# Tuning a minibinder against TsaE

The target is TsaE from Candidatus Cloacimonadota, a protein involved in making the tRNA modification threonylcarbamoyladenosine.

Target sequence: MTLTFELDSLEDTAAFARKLQPLLKRGDVICLSGDLGSGKTTFVQALGQALGIQEDIDSPSFVMLKEYHSGRLPLYHLDLYRIREPHELMDLGLFDIIENGVTAIEWPQIAEQLFPYQTLSLHFEYDGESRKLKVQGEEEYLVILKEYIQNKEI

Starting minibinder, 67 residues: MKLDEVLRKFEKFVEKYPQYKEAVESVYDMTVEELNETVKKIPDPDVRRTFKLLGYAMLFHKMLEEQ

Predicted starting complex, target first:
């Protein structure tokens, strides 16, 4: 099942993050895909705000991992763009990270290929006219998010 | 998480949920696809998250040993 959301403003992204935030639990992994500028980091900023995180949230980039502990749940923000070998994920402590909070992963391809752990996969698309979010993942999350779409349309 | 920690956590998991003992004993020999199918059959979300985390950690360690 794939859900599609229209995210045409920063407020649309924030509203989606506020709906998602109460569903999240320690151990959840959110994989974020899409081109540069498609909305991945903007979503993580919105999710952090929904979790009550007080720090500024920036892309991890070269440092690969940033941690935020001031909200309802610890938020781990990973960028795996530079990872080339599986042992690097273990050296990073990936499974310890996942165990301890909610993990948002940009450029998740190497991790997804090795183990399909993700609770949710969020694919961000921007075609110059509209911004769309395609959501796949665990059914119990999708059922609740689907109700949000239906209620918003009414 | 090191392999000895994964094994210790699975041991505690089986103590709490003995119905999954055979599944836990089989994890090392599973493919990623077989593990994923096993995870999907666990109805309790908290139990499922724990089994999933430890199962993928074990298979990841197996993969690293084979390289």
């Amino acid at each position: 099942m794939t859900l599609t959301f229209e995210l045409d403003s920063l407020e649309d992204t924030a509203a989606f993050a506020r709906k998602l935030q109460p569903l999240l639990k320690r151990g959840d992994v959110i994989c974020l895909s899409g081109d540069l500028g498609s909305g991945k980091t903007t979503f993580v900023q919105a999710l952090g705000q929904a979790l009550g995180i007080q720090e500024d949230i920036d892309s991890p980039s070269f440092v690969m991992l940033k941690e935020y502990h001031s909200g309802r749940l610890p938020l781990y923000h990973l960028d795996l763009y530079r990872i080339r070998e599986p042992h690097e994920l273990m050296d990073l402590g990936l499974f310890d990270i996942i165990e301890n909070g909610v993990t948002a992963i940009e450029w998740p391809q190497i991790a997804e290929q090795l183990f399909p752990y993700q609770t949710l996969s969020l694919h961000f698309e921007y075609d110059g006219e509209s911004r769309k979010l395609k959501v796949q993942g665990e059914e119990e999350y999708l059922v609740i998010l689907k109700e949000y779409i239906q209620n918003k349309e009414i | 998480m090191k392999l000895d920690e994964v094994l210790r956590k699975f041991e505690k998991f089986v103590e709490k949920y003995p119905q999954y003992k055979e599944a836990v004993e089989s994890v090392y020999d599973m493919t990623v696809e077989e593990l994923n199918e096993t995870v999907k059959k666990i109805p309790d979300p908290d139990v499922r998250r724990t089994f999933k985390l430890l199962g993928y950690a074990m298979l990841f360690h197996k993969m690293l040993e084979e390289q």

The site on TsaE is a largely hydrophobic surface formed by P86, L89, M90, F95, I98 and L114 through Y117. Charged target residues border it, including K25, D28, D96, E99, E138 and E140. The binder lays helix 4 across this surface, with helix 1 beside target D96 and E99.

All structures and binding changes described here come from computation, and none has been checked by experiment.

## 1. A57R and Q67R

Q: Binder A57, in helix 4, rests against target F95, while the terminal Q67 grazes target P86. What happens when both become arginine?

A: Predicted binding is greatly reduced, and the mutant has no reliable modelled placement. A long, charged side chain probably fits poorly where alanine meets the aromatic ring, though the swaps are not tested separately.

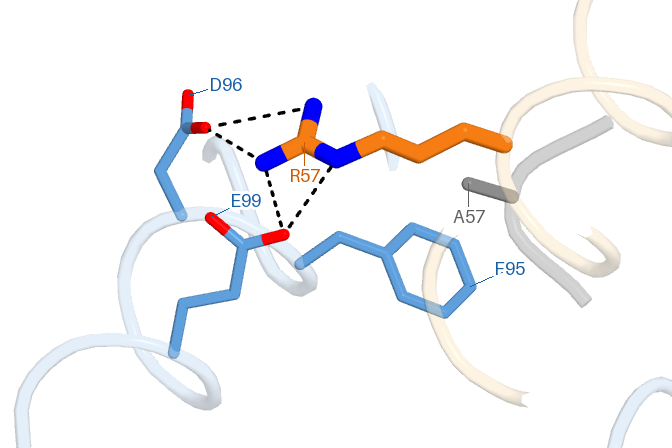
A57R near target F95, D96 and E99, with the old side chain in gray, the new one in orange and target residues in blue. These views use one predicted model apiece and draw its polar contacts as dashes; some don't hold up in repeat predictions, and the text doesn't count them.

## 2. E5K, R49E and L53K

Q: Binder E5 sits near the like-charged target D96. In helix 4, R49 touches target K25, and L53 nestles among target F95, I98, E99 and Y117. How do two charge reversals and a lysine at 53 fare?

A: The mutant scores far below the starting design, and its position on the target is uncertain. Burying a charge in place of L53 is a plausible cause, but the other swaps may contribute.

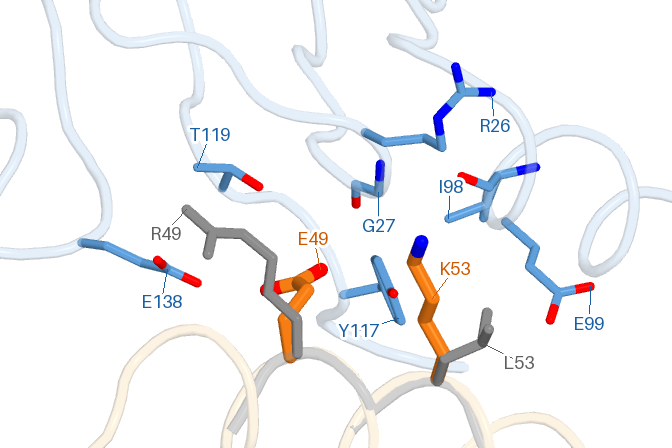
L53K and R49E, laid onto the earlier design's pose, near target R26, I98, E99, Y117 and E138.

## 3. Y56M and A57V

Q: Midway along helix 4, Y56 lies against target F95, F115, P116 and Y117, and A57 meets target F95. What do methionine and valine do here?

A: They are predicted to impair binding. M56 retains target F115 and Y117 but loses F95 and P116, while V57 still touches target F95. Binder L53 and L64 lose target Y117 and M90, respectively. A thin, flexible chain may cover this patch less well than a ring.

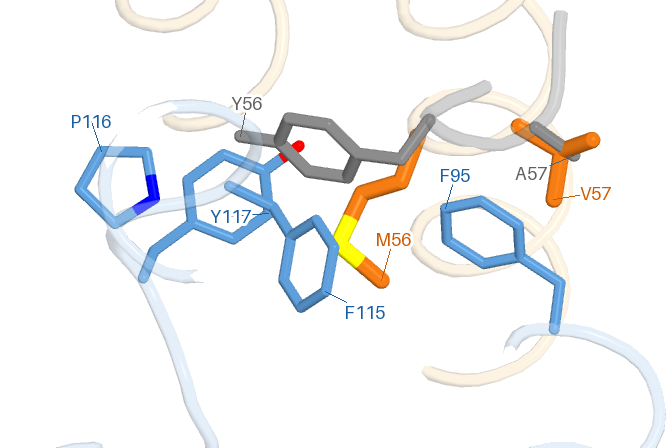
Y56M and A57V with target F95, F115, P116 and Y117.

## 4. P45L, R49S and A57Y

Q: Early in helix 4, P45 brushes target E140 and R49 meets target K25. What if they become leucine and serine, while A57, against target F95, becomes tyrosine?

A: Predicted binding is sharply reduced, with no dependable bound arrangement. Tyrosine may be too bulky for the space at 57, although the three effects cannot be separated.

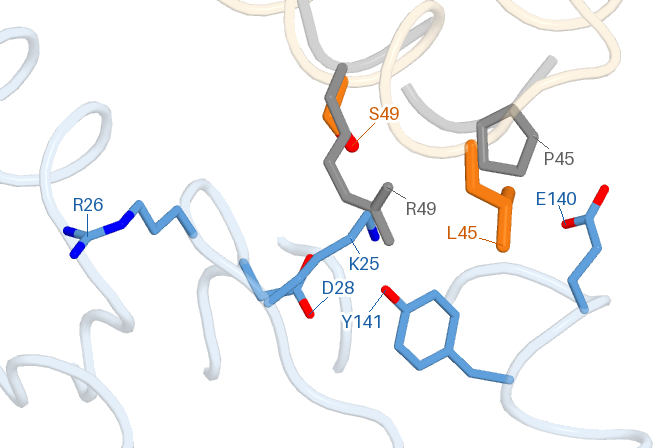
R49S and P45L with target K25, R26, D28, E140 and Y141.

## 5. R49Y and L64F

Q: Binder R49 touches target K25, and L64, at the far end of helix 4, touches target P86, H87 and M90. How do aromatic rings suit these positions?

A: This mutant scores far below the start. Y49 only skims target Y117. F64 keeps the leucine's partners, but binder F60 loses target P86. The larger residue at 64 may disturb its neighbour, and tyrosine may be a poor substitute at the charged rim.

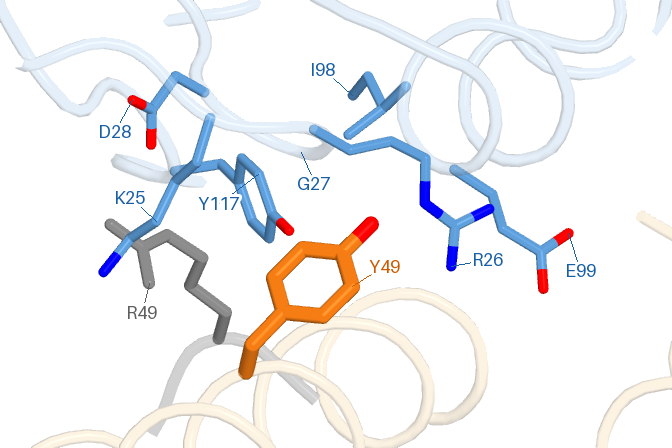
R49Y with target K25 through D28, I98, E99 and Y117.

## 6. D46E and F60W

Q: In helix 4, D46 hardly reaches target K25, whereas F60 is surrounded by target P86, L89, M90, F95, L114 and F115. What comes of enlarging both?

A: Predicted binding is reduced. E46 has no lasting partner, and W60 reaches target L94 but loses P86 and F115. Binder L53 and L64 also lose some packing, suggesting that the bigger ring shifts the helix.

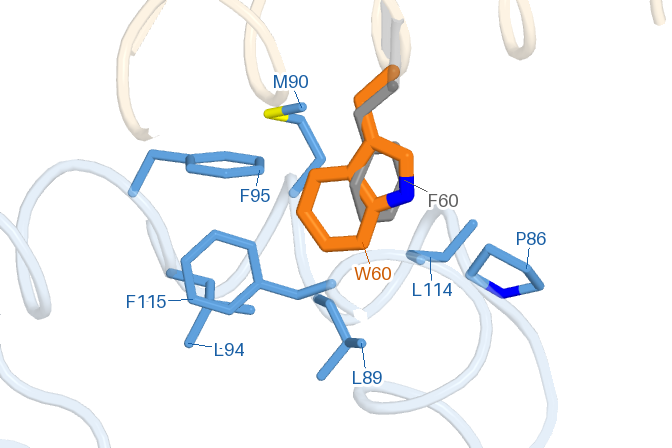
F60W among target P86, L89, M90, L94, F95, L114 and F115.

## 7. H61N and M63F

Q: Late in helix 4, H61 leans on target M90, and M63 on target P86 and L114. What is the effect of asparagine and phenylalanine?

A: The pair is predicted to improve binding, and both swaps carry forward in the best design so far. N61 barely reaches target M90, while F63 keeps target P86 and L114. A rigid ring may cover this hydrophobic edge better than methionine, but either swap could be responsible.

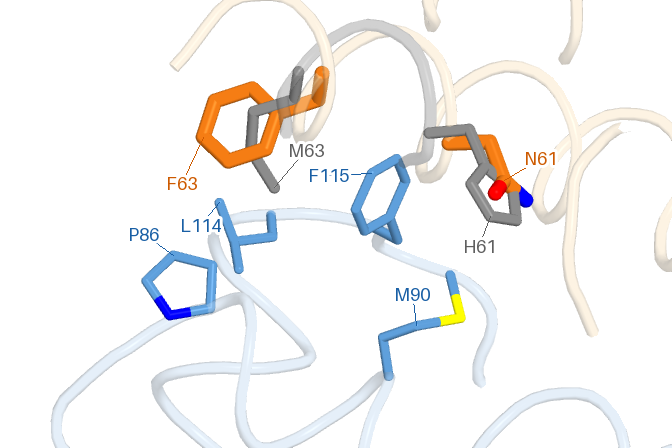
M63F and H61N with target P86, M90, L114 and F115.

## 8. E5K and T50R

Q: In helix 1, E5 lies near the acidic target D96, and T50 in helix 4 has no regular partner. What happens when both turn positive?

A: The mutant scores above the best design so far, and both swaps are kept. K5 forms a salt bridge with target D96, and R50 with target E99, against which binder K9 now also packs. Complementing this acidic edge probably explains the gain. It also suggests that E5K is not the main problem in mutant 2.

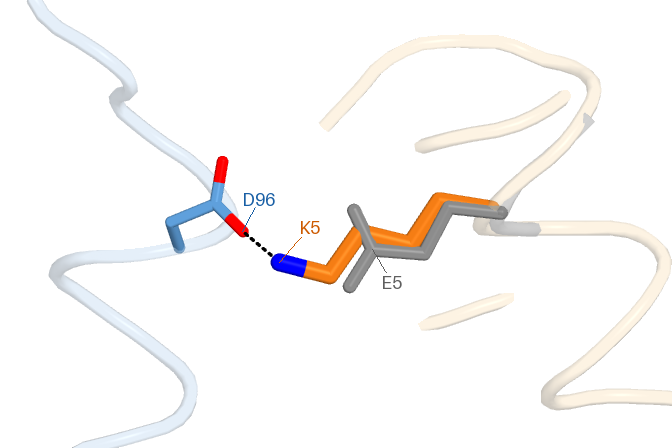
E5K beside target D96.

## 9. K9R, Y56F and F60M

Q: In helix 1, K9 pairs with target E99. Binder Y56 covers target F95 and F115 through Y117, and F60 fills the pocket around target L89 and M90. How do three fairly conservative swaps fare?

A: They are predicted to impair binding severely, leaving no trustworthy pose. Losing the ring at 60 is a reasonable suspect, though the tyrosine hydroxyl or the lysine could also matter.

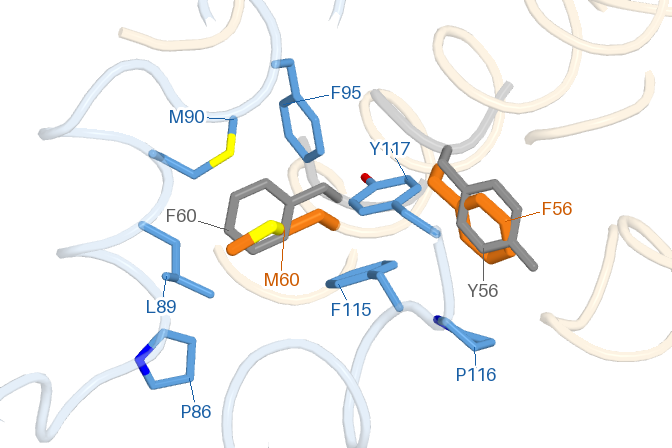
F60M and Y56F with target P86, L89, M90, F95 and F115 through Y117.

## 10. L53S, N61D and F63W

Q: Binder L53 contacts target I98, E99 and Y117, N61 grazes target M90, and F63 covers target P86 and L114. What follows from serine, aspartate and tryptophan?

A: Predicted binding is greatly reduced, and the binder cannot be placed with confidence. Small, polar serine probably gives up the leucine's packing, and the added charge and bulk may compound this.

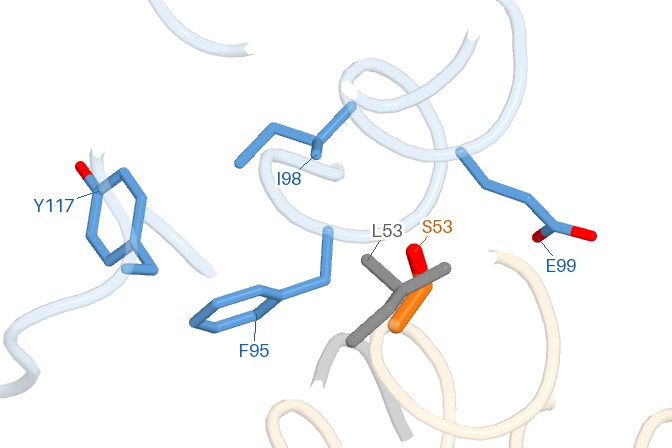
L53S with target F95, I98, E99 and Y117.

## 11. K12N and K21A

Q: Neither K12 in helix 1 nor K21 in helix 2 consistently touches the target. Does removing their charges matter?

A: Predicted binding is essentially unchanged, and the mutant is not adopted. N12 and A21 also stay clear of the target, which likely explains the indifference.

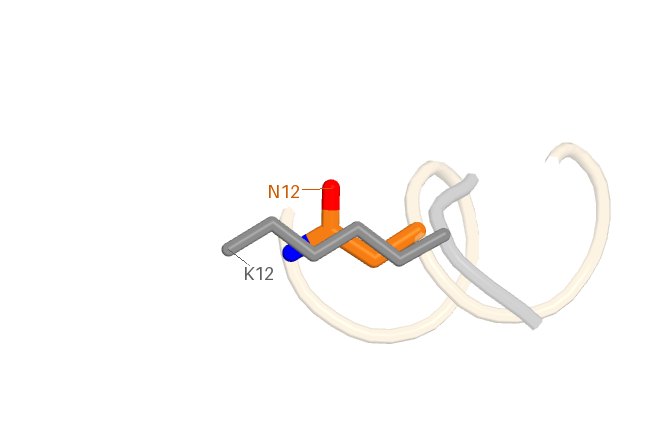
K12N, with no target residue close enough to draw.

## 12. F10L, K21A and V39I

Q: Binder F10, K21 and V39, in helices 1, 2 and 3, all lack steady target contacts. What do leucine, alanine and isoleucine bring?

A: Predicted binding is improved, and all three join the best design so far. None of the new residues engages the target, although binder R49 gains a hydrogen bond to target Y141. Direct contacts do not explain the result; altered packing within the binder is one possibility.

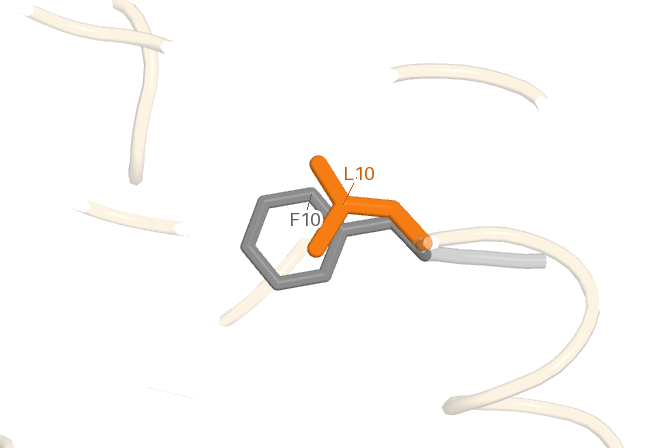
F10L, with no target residue near enough to show.

## 13. V32I, L53F and N61A

Q: In helix 3, V32 touches target P116. Binder L53 sits against target I98, E99 and Y117, and N61 brushes target M90. What if the first two grow and the third shrinks?

A: The result scores far below the best design so far. I32 and A61 keep similar contacts, and F53 adds target F95. However, binder R48 loses its salt bridge to target E140, and R49 loses target Y141 and lies near the like-charged target K25. Extra bulk may push this end of helix 4 out of position.

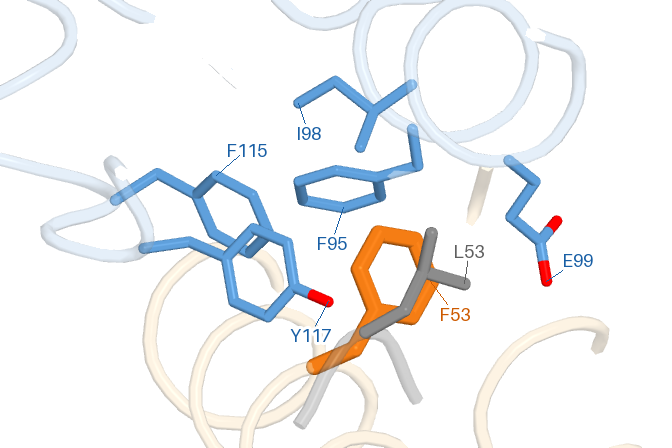
L53F with target F95, I98, E99, F115 and Y117.

## 14. R49K and N61L

Q: Binder R49 now touches target K25, forms a salt bridge with target D28 and hydrogen-bonds to target Y141. Binder N61 skims target M90. How do lysine and leucine compare?

A: Predicted binding is strongly reduced. K49 keeps target D28 and meets G27, but loses K25 and Y141. L61 settles against target M90, and the binder gains some contacts elsewhere. Arginine's broad, hydrogen-bonding tip may matter more than these gains, though N61L could share the blame.

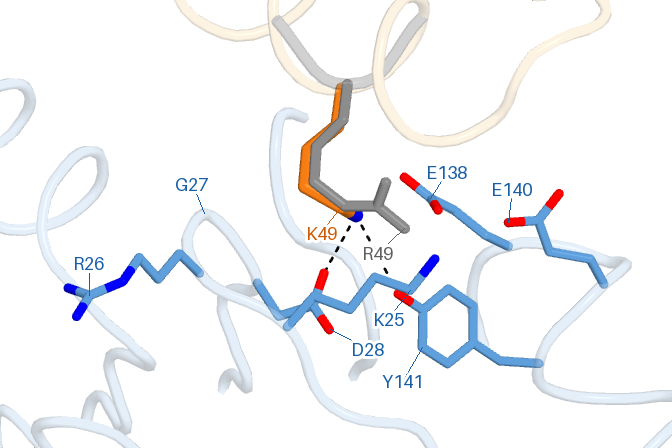
R49K with target K25 through D28, E138, E140 and Y141.

## 15. R50Q and F60E

Q: Binder R50 pairs with target E99, and F60 sits among target P86, L89, M90, F95 and F115. What happens with glutamine and glutamate?

A: The swaps are predicted to impair binding greatly. Q50 loses the salt bridge, and E60 no longer reaches target P86 or L89. Binder L53 and F63 lose packing too. A carboxylate in a hydrophobic pocket is probably costly, because it sheds water without finding an opposite charge.

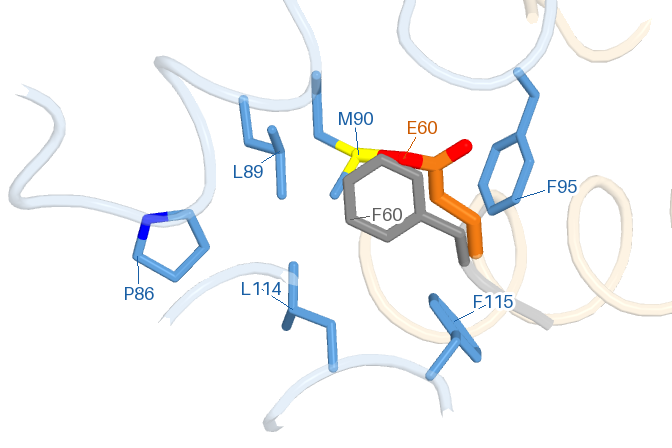
F60E among target P86, L89, M90, F95, L114 and F115.

## 16. A57R and L64V

Q: Binder A57 faces target F95, and L64 meets target P86, H87 and M90. How does arginine at 57 fare alongside valine at 64?

A: This mutant scores far below the best design so far. V64 keeps the same partners, and R57 adds salt bridges to target D96 and E99. Yet binder M1 loses its hold on target F95 and D96, including a backbone hydrogen bond. Arginine appears to crowd out the binder's N-terminus, so new salt bridges can come at a price.

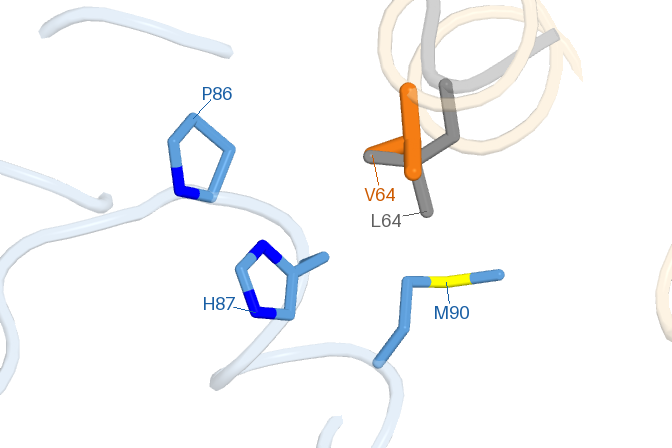
L64V with target P86, H87 and M90.

## 17. K52R and L53M

Q: In helix 4, K52 lies against target Y117, hydrogen-bonds to its backbone and pairs with target E138. Its neighbour L53 touches target I98, E99 and Y117. What do arginine and methionine change?

A: Predicted binding is much reduced. R52 keeps the lysine's contacts and adds hydrogen bonds to the backbone of target P116 and Q118. M53 touches target F95 and E99 but leaves I98 and Y117. That lost packing may outweigh the added bonds, though the contacts do not settle it.

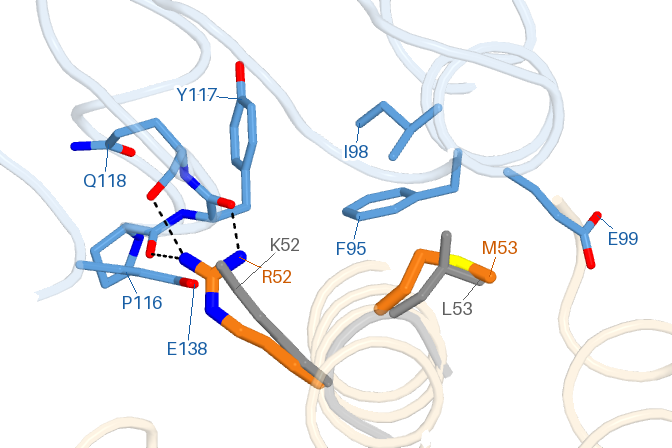
K52R and L53M with target F95, I98, E99, P116 through Q118 and E138.

## 18. K9M and D46Y

Q: Binder K9 forms a salt bridge with target E99, and D46 grazes target K25. What if both become uncharged?

A: The mutant scores below the best design so far. M9 scarcely meets target E99, and Y46 finds no stable partner. Losing the salt bridge is a likely contributor.

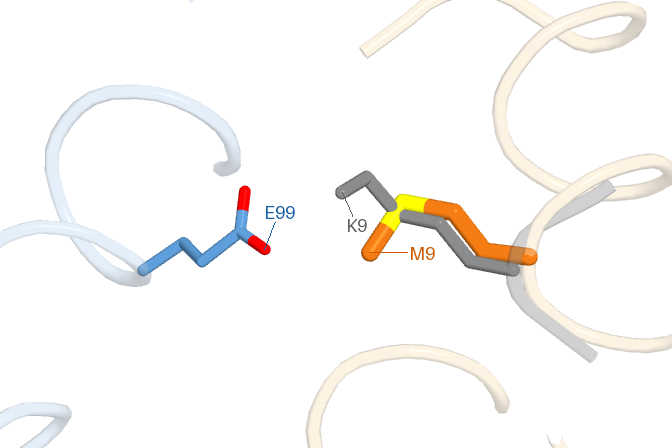
K9M beside target E99.

## What this target wants from a binder

The best design overall is mutant 12, which scores far above the start and has a confidently predicted interface. It carries E5K, F10L, K21A, V39I, T50R, H61N and M63F.

Final sequence: MKLDKVLRKLEKFVEKYPQYAEAVESVYDMTVEELNETIKKIPDPDVRRRFKLLGYAMLFNKFLEEQ

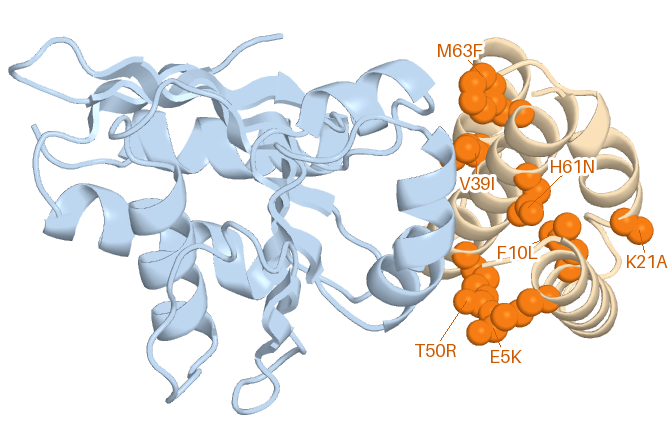
The final complex, with the target in pale blue, the binder in pale orange and side chains that differ from the start as orange spheres.

The predictions favor a closely fitted hydrophobic face on binder helix 4: leucine at 53 against target I98 and Y117, tyrosine at 56 over target F115 through Y117, and a small alanine at 57 against target F95. Phenylalanine suits the pocket at 60, with binder F63 and L64 covering the edge around target P86.

Around that face, they favor positive side chains. Binder K5 pairs with target D96, K9 and R50 with target E99, R48 with target E140, and K52 with target E138. Arginine at 49 reaches both target D28 and Y141.

Because the swaps come in groups, the warnings for single positions are inferences. The predictions disfavor charged or small polar residues at 53, charge at 60, bulk at 57, and replacing R49. Even similar hydrophobic residues at 53, 56, 60 and 64 appear only in mutants with reduced predicted binding, so added contacts look most promising where they leave this central fit intact.